Mutational analysis of a nanobody modelled against an Acinetobacter DUF551 protein

The surface covered by the binder consisted of strands and adjoining loops, with acidic side chains set among valines, threonines and tyrosines. It belonged to a DUF551 domain-containing protein from Acinetobacter towneri, of which the sequence studied may be a single domain. Every structure and outcome below came from a model's prediction, and none from the bench.

Target sequence: MTDIHKEIDSLKAKSGYSGKPQQWQYGFDLACRELDKSKTVQGWISVDDNLPETEPNTVGVVCVVVCSLGNVYRARYTHDVDVGVDTKYWSEFAVNYNGKEYEHYEINAKITHWMPLPEPPTKECG

Starting nanobody sequence: QVQLQESGGGLVQAGGSLRLSCAASGTTVSGNRMGWYRQAPGKERELVAGINPRGTTGYADSVKGRFTISRDNAKNTVYLQMNSLKPEDTAVYYCAVRKIIYDEEAYLYYYWGQGTQVTVSS

Structure prediction before any mutation:
């Protein structure tokens, strides 16, 4: 993964950033901030390279996944270690609302990549 | 409401066989971790066999090779085939479903059937 901050520092040096008017510097900083956001969103991890860490016999870890058919959705990565069962699998969210419960079905499609669930957006109020 | 109803228990001589059934309602057997547990008098409830949503099965060492857990998703039912029964298999057998509950935080929760008595005589 490229270190975007080193690239930004290099561009500042090459452009003569410190000698530019404040309006130019602001525009430059805004563009760099948007570029940084774009690169942090692209962090897909191949299941062949790494899998989420999860504690055995817990609720597991919720991730964003993509399957071999190209569909992107949320899934839970679970590790069952019980009575000689030692298996890890992905399950999807299926809502069966009977008060506070949801059913989770193992995903039949092949999951190829995943990334951590993003943090929720900050709510902005007036 | 999640409900689990066991059946198929009874009295059997050592070396015999029994097949337990657990009919589920209010949930699916295919979408959840299902298990058979047993509790003998004066002992803690122990997991005997489990099956996860993928269909992967697991067994306690004391029953491995003799018991088989299976399910019929169309009938929403889990089974425990018990062969070569021994007196030490005598217990109340319970079916359970493990679910994830989302409240302020996520946690695992078990719903239990009422149990069915299995008695193995010498």
């Amino acid at each position: 993964m490229t270190d975007i901050h080193k690239e930004i520092d290099s561009l500042k040096a090459k452009s003569g950033y410190s000698g530019k008017p404040q309006q130019w510097q602001y525009g430059f900083d805004l563009a760099c901030r948007e570029l940084d956001k774009s690169k942090t969103v692209q962090g897909w991890i191949s299941v062949d390279d790494n899998l989420p860490e999860t504690e055995p016999n817990t609720v597991g870890v919720v991730c964003v996944v993509v399957c071999s058919l190209g569909n992107v959705y949320r899934a839970r990565y679970t590790h069952d270690v019980d009575v000689g069962v030692d298996t890890k699998y992905w399950s999807e969210f299926a809502v069966n609302y009977n008060g506070k419960e949801y059913e989770h079905y193992e995903i039949n499609a092949k999951i190829t990549h995943w990334m951590p669930l993003p943090e929720p957006p900050t709510k902005e109020c007036g | 409401q999640v409900q689990l109803q066991e059946s198929g228990g009874g009295l059997v001589q050592a070396g015999g066989s029994l097949r337990l059934s657990c009919a589920a309602s209010g949930t699916t057997v295919s979408g959840n971790r299902m298990g058979w547990y047993r509790q003998a008098p004066g002992k803690e409830r122990e997991l005997v066999a489990g099956i996860n949503p993928r269909g992967t099965t697991g067994y306690a060492d004391s029953v491995k090779g003799r018991f088989t857990i299976s399910r019929d998703n169309a009938k929403n039912t889990v089974y425990l085939q018990m062969n070569s029964l021994k007196p030490e298999d005598t217990a109340v057998y319970y079916c359970a479903v493990r679910k994830i509950i989302y409240d302020e935080e996520a946690y695992l929760y078990y719903y239990w059937g009422q149990g069915t008595q299995v008695t193995v005589s010498s």

Residues were numbered sequentially along each chain, without an antibody numbering scheme. Each step mutated the best design so far, termed the parent, and was compared with it. The first parent, the starting nanobody, could not be placed reliably on the target.

The predicted verdict on G31→S, in the binder's CDR1, was that binding held steady. Serine added a small polar side chain, but neither version had a dependable pose, and the mutation was not kept.

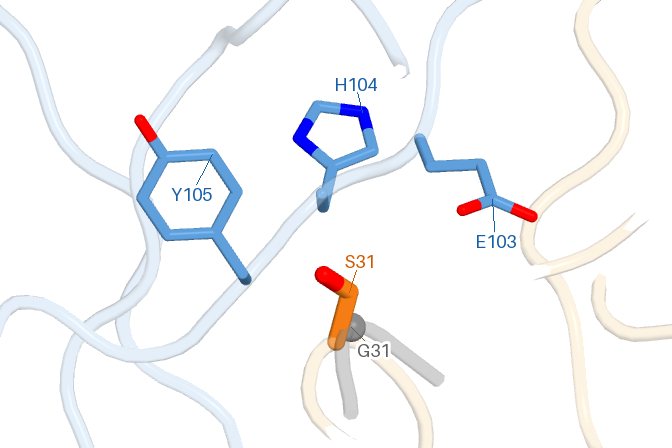
G31→S near target E103, H104 and Y105, with the old side chain in gray, the new one in orange and target residues in blue. These views use one predicted model apiece and draw its polar contacts as dashes; only those that persist from model to model count as bonds in the text.

By the model's reckoning, the K99→S variant in CDR3 was as good a binder as the parent. Removing this positive charge had no evident cost in a complex whose arrangement remained uncertain, and the lysine was retained.

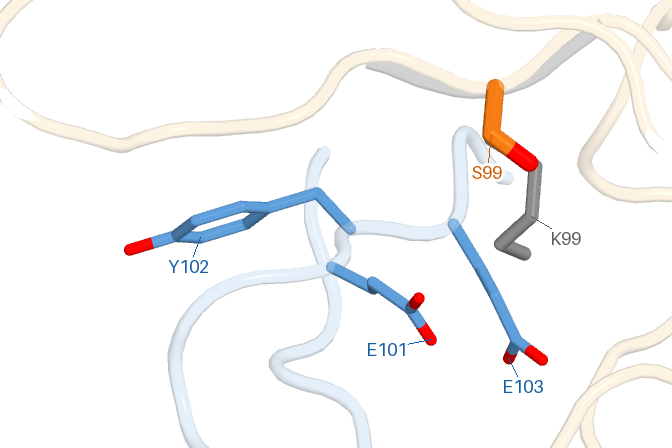
K99→S with target E101, Y102 and E103.

In the G58→V + R98→H variant, the computed bond with the target was weaker than in the parent. The pair added bulk to CDR2 and removed a firm positive charge from CDR3. No trustworthy contacts were available to divide the loss between them, and both were discarded.

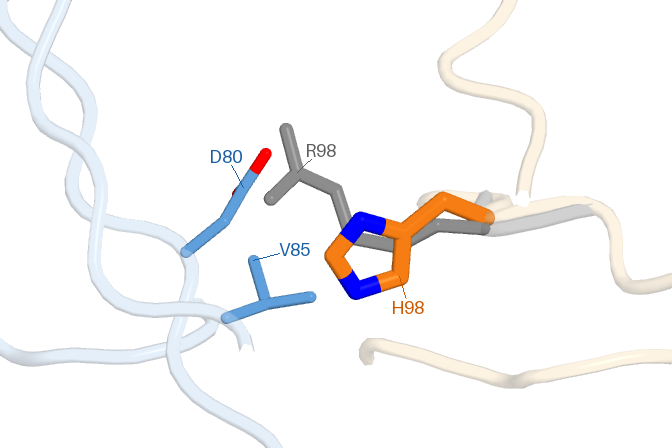
R98→H with target D80 and V85, the old binder superimposed on the new pose.

With T56→S + Y59→K in place, the binder was predicted to match the parent. These CDR2 mutations removed a methyl group and exchanged a ring for a charged chain. The pose stayed unresolved, and neither was adopted.

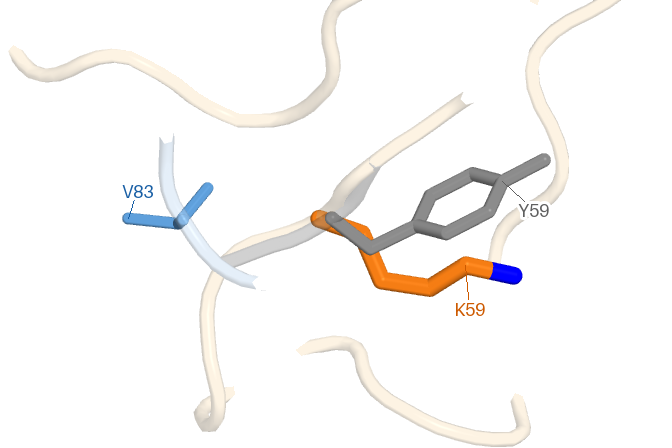
Y59→K with target V83.

Compared with the parent, the binder carrying L108→E in CDR3 showed a loss of predicted affinity. An added carboxylate might have been unwelcome near an acidic surface, or the leucine itself might have been missed, but the uncertain pose could not distinguish these readings. Leucine was kept.

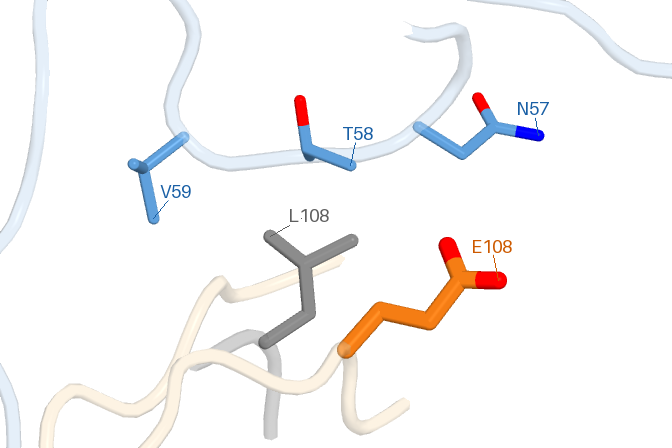
L108→E with target N57, T58 and V59.

When R98→H was made alone, modelled binding was diminished, and the mutation was rejected. It could therefore have accounted for the earlier paired loss, leaving the effect of G58→V unknown. Histidine is shorter than arginine and mostly neutral, so reach or charge plausibly mattered, although no reliable contact showed this.

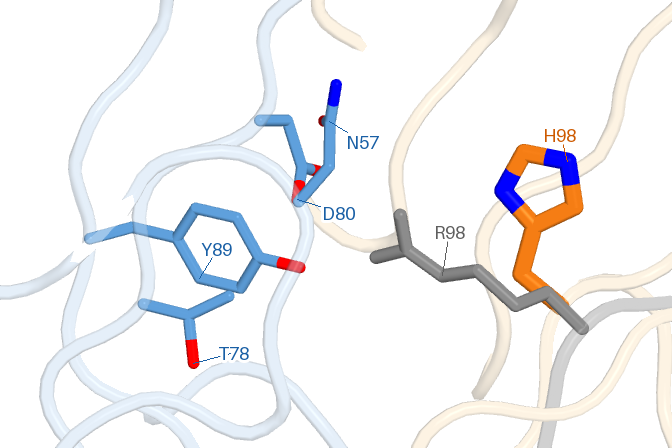
R98→H with target N57, T78, D80 and Y89.

For N52→R in CDR2, the computed verdict was unchanged binding. A long cationic side chain did not anchor the nanobody, despite the target's carboxylates, and it was not carried forward.

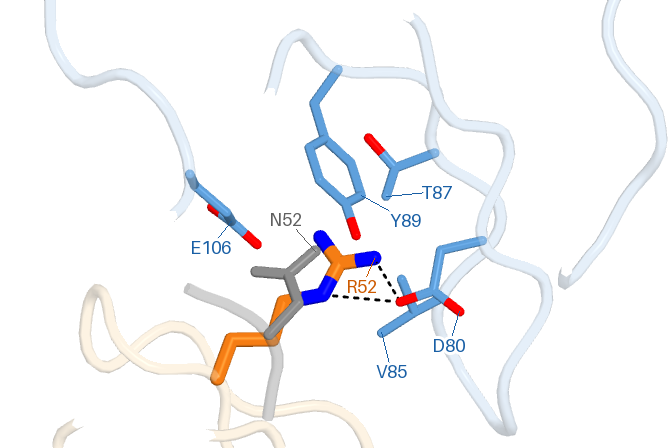
N52→R with target D80, V85, T87, Y89 and E106.

The model judged the I101→V variant in CDR3 about equal to the parent as a binder. Trimming one carbon from the branched side chain left the placement just as doubtful, and the parent stood.

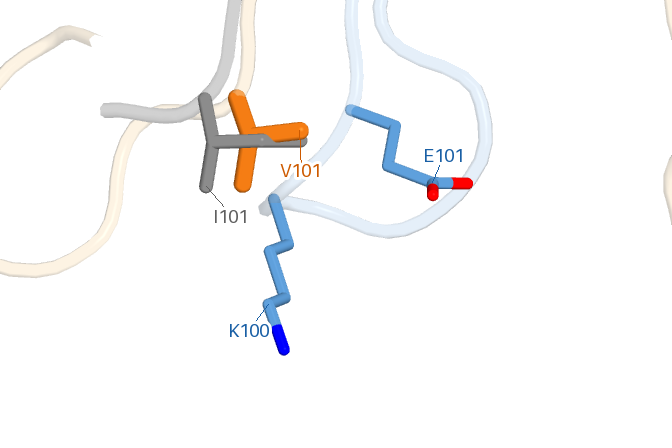
I101→V with target K100 and E101.

In the R33→Y variant, the predicted association was as strong as in the parent. This CDR1 position accepted a neutral ring in place of a charge, at least in a binder with no settled orientation. Arginine remained.

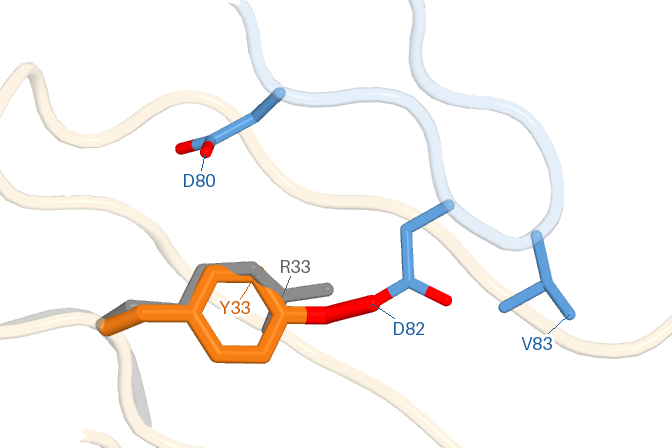
R33→Y with target D80, D82 and V83.

With Y59→H in CDR2, the binder appeared in the model to match the parent. As with the earlier lysine, replacing tyrosine produced no defined interface, and the mutation was set aside.

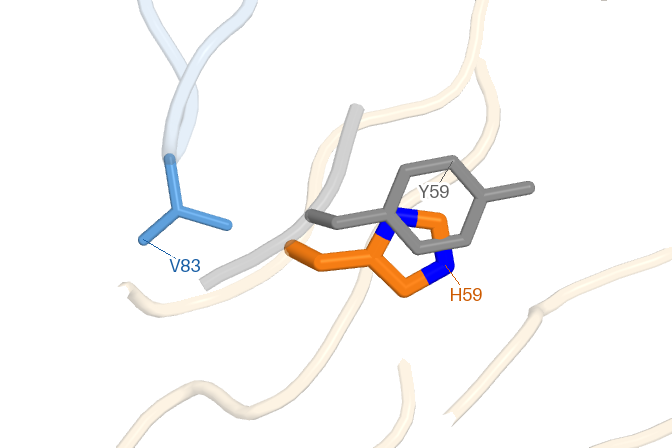
Y59→H with target V83.

Relative to the parent, the binder carrying L108→G lost computed affinity and was dropped. Glycine and glutamate had now both fared worse at this CDR3 position, suggesting that loss of the hydrophobic side chain was the common cause. Without a credible pose, this remained an inference.

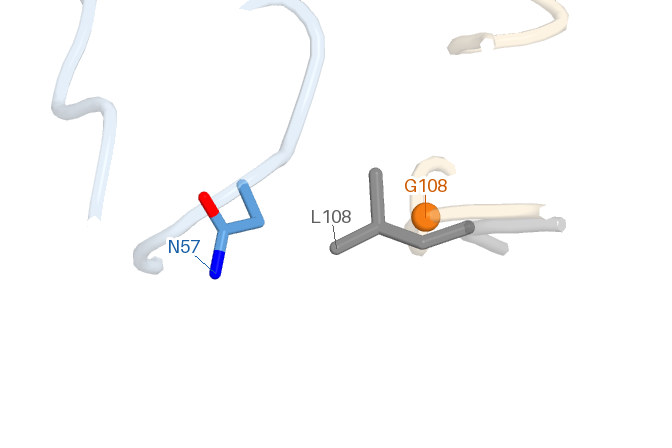
L108→G with target N57, the old binder superimposed on the new pose.

In the mutant N52→F + I101→L, predicted target binding was enhanced, and it became the parent. A defined pose emerged, in which the CDR2 residue F52 lay against target D80, D82 and V85 and the CDR3 residue L101 against target E101. A flat ring can cover a valine and the carbon portions of nearby aspartates, while leucine can rest along a glutamate's stem. Neither mutation was tried alone, so the gain belonged to the pair.

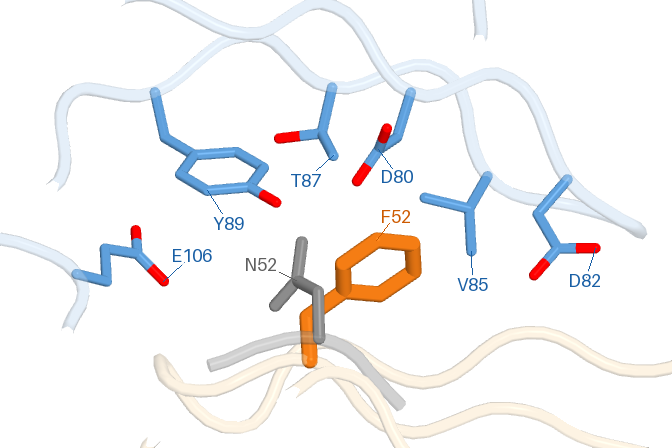
N52→F with target D80, D82, V85, T87, Y89 and E106.

The model's verdict on T28→I in CDR1 was steady binding. Threonine had made no consistent contact, and isoleucine only grazed target E103 and Y105. The added hydrophobic surface probably buried too little to matter, and it was not kept.

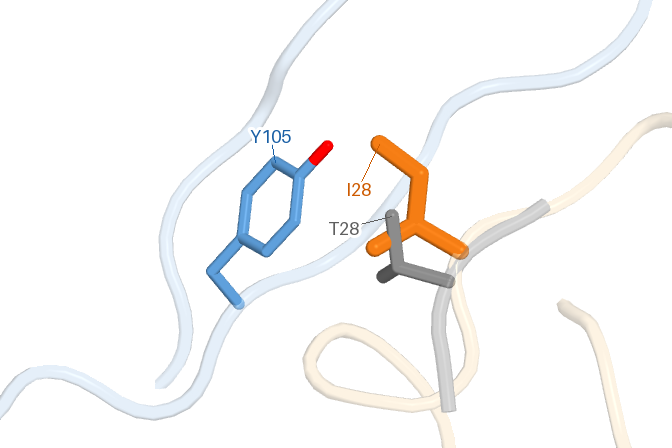
T28→I with target Y105.

By the model's estimate, the R54→P variant was a far stronger binder than the parent, which it replaced. In CDR2, arginine had leaned on target E106, whereas proline sat against target Y89. The binder's P53 also came to rest on Y89, F52 reached target V83, and K99 gained a hydrogen bond to the backbone of target Y102. Proline rings stack well on aromatic faces and restrict the backbone, so a stiffer, better seated loop was a likely explanation for gains that extended into CDR3.

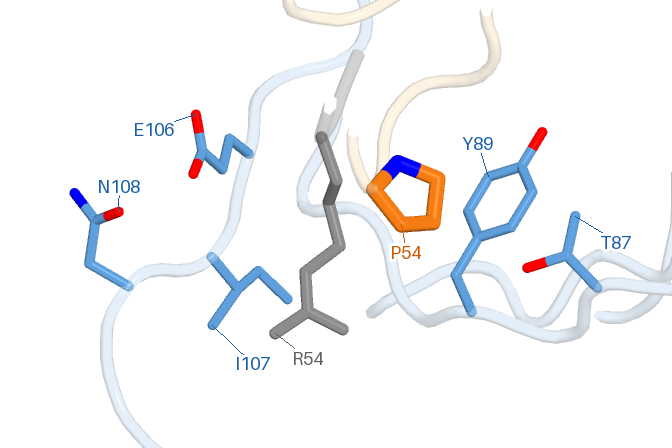
R54→P with target T87, Y89, E106, I107 and N108.

In the K99→R variant, the modelled bond with the target was as strong as in the parent. Both CDR3 side chains lay along target E101, formed salt bridges with E101 and E103, and hydrogen-bonded to the backbone of target Y102. Either long cation seemed to serve. Elsewhere, binder T27 lost its hydrogen bond to target E103 and framework L47 lost contact with target D82, without an evident net cost. Lysine stayed.

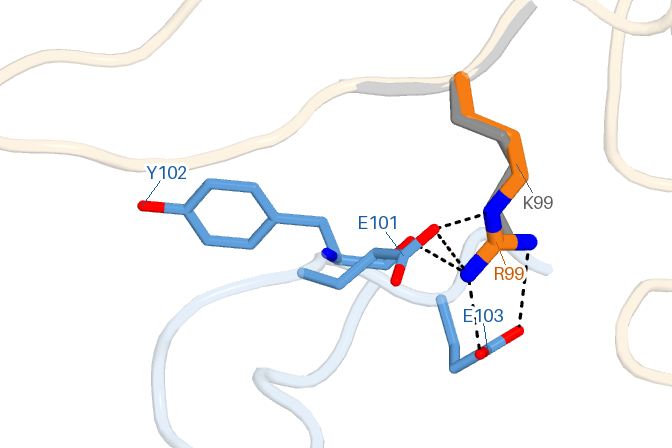
K99→R with target E101, Y102 and E103.

With R98→Q + L108→V in CDR3, the binder was predicted to underperform the parent by a wide margin. R98 had formed a salt bridge with target D80 and a hydrogen bond with target Y89, while glutamine held no lasting contact. Valine still touched target T58 and V59, as leucine had, but binder F52 slipped off target V83. New contacts from binder T28 to target E103, and from binder R33 to target N57 and D80, did not compensate. Loss of arginine was the likelier cause, in keeping with R98→H, although a contribution from the smaller valine could not be excluded. Both mutations were rejected.

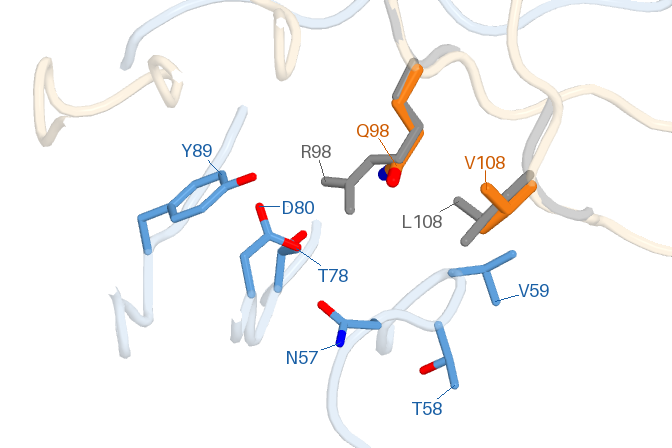
R98→Q + L108→V with target N57, T58, V59, T78, D80 and Y89.

Against the parent, the binder carrying R33→K showed a gain in predicted affinity and was carried forward. Both CDR1 residues formed a salt bridge with target D82, and the only added contact was between binder F52 and that same aspartate. The slimmer lysine may have left more room for the ring, but the contacts explained the gain only in part.

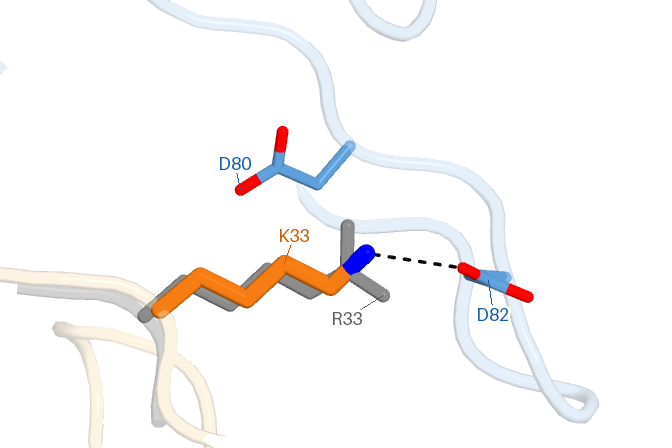
R33→K with target D80 and D82.

In the mutant K33→H, computed binding was diminished, and lysine was retained. Histidine merely brushed target D82 in place of the salt bridge, while binder F52 lost target V83 and binder R98 lost its hydrogen bond to target Y89. A long cation thus seemed to support the neighbouring contacts in this pose. The earlier tolerance of tyrosine here had been seen before any such pose was established.

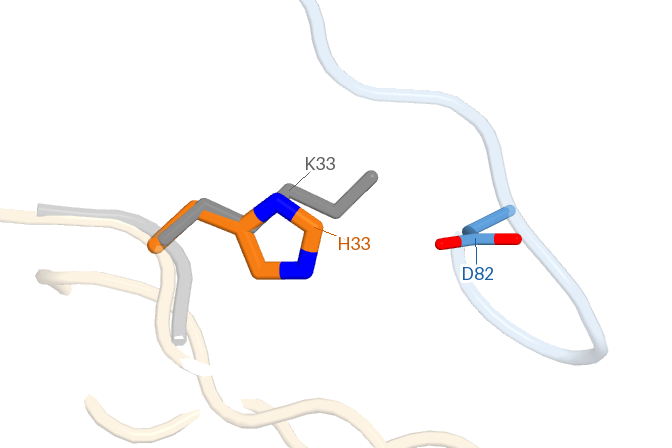
K33→H with target D82.

The best design overall carried R33→K + N52→F + R54→P + I101→L. It was predicted to bind far better than the starting nanobody, through a confidently modelled interface.

Final nanobody sequence: QVQLQESGGGLVQAGGSLRLSCAASGTTVSGNKMGWYRQAPGKERELVAGIFPPGTTGYADSVKGRFTISRDNAKNTVYLQMNSLKPEDTAVYYCAVRKILYDEEAYLYYYWGQGTQVTVSS

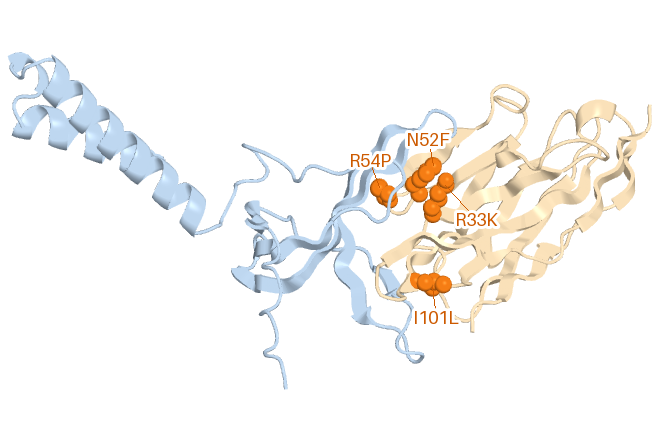
The whole final complex, with the target in pale blue, the binder in pale orange and side chains differing from the start as orange spheres.

Taken together, the predictions favored long cations directed at the target's carboxylates: arginine at binder position 98 for D80, lysine in preference to arginine at 33 for D82, and either at 99 for the region of E101 and E103. In CDR2 they favored compact, nonpolar rings, with P53 and P54 on target Y89 and F52 spread across target D80, D82, V83, V85 and T87. F52 was supported only jointly with L101, which rested on target E101. In CDR3, leucine at 108 suited target T58 and V59.

The final model also held contacts whose importance was not directly tested. Binder I100 lay among target V59, R76, Y102 and H104, and backbone hydrogen bonds paired binder I100 with target Y102, binder Y102 with target K100, and binder Y59 with target V83. The polar binder residues T27, T28 and N32 hydrogen-bonded to target E103.

The predictions argued against histidine at binder positions 33 and 98, against glutamate or glycine at 108, and against glutamine at 98 combined with valine at 108. Extra hydrophobic bulk at 28 brought no computed benefit. Substitutions that appeared harmless before the pose was defined, including serine at 99, offered little assurance that the finished interface would tolerate them.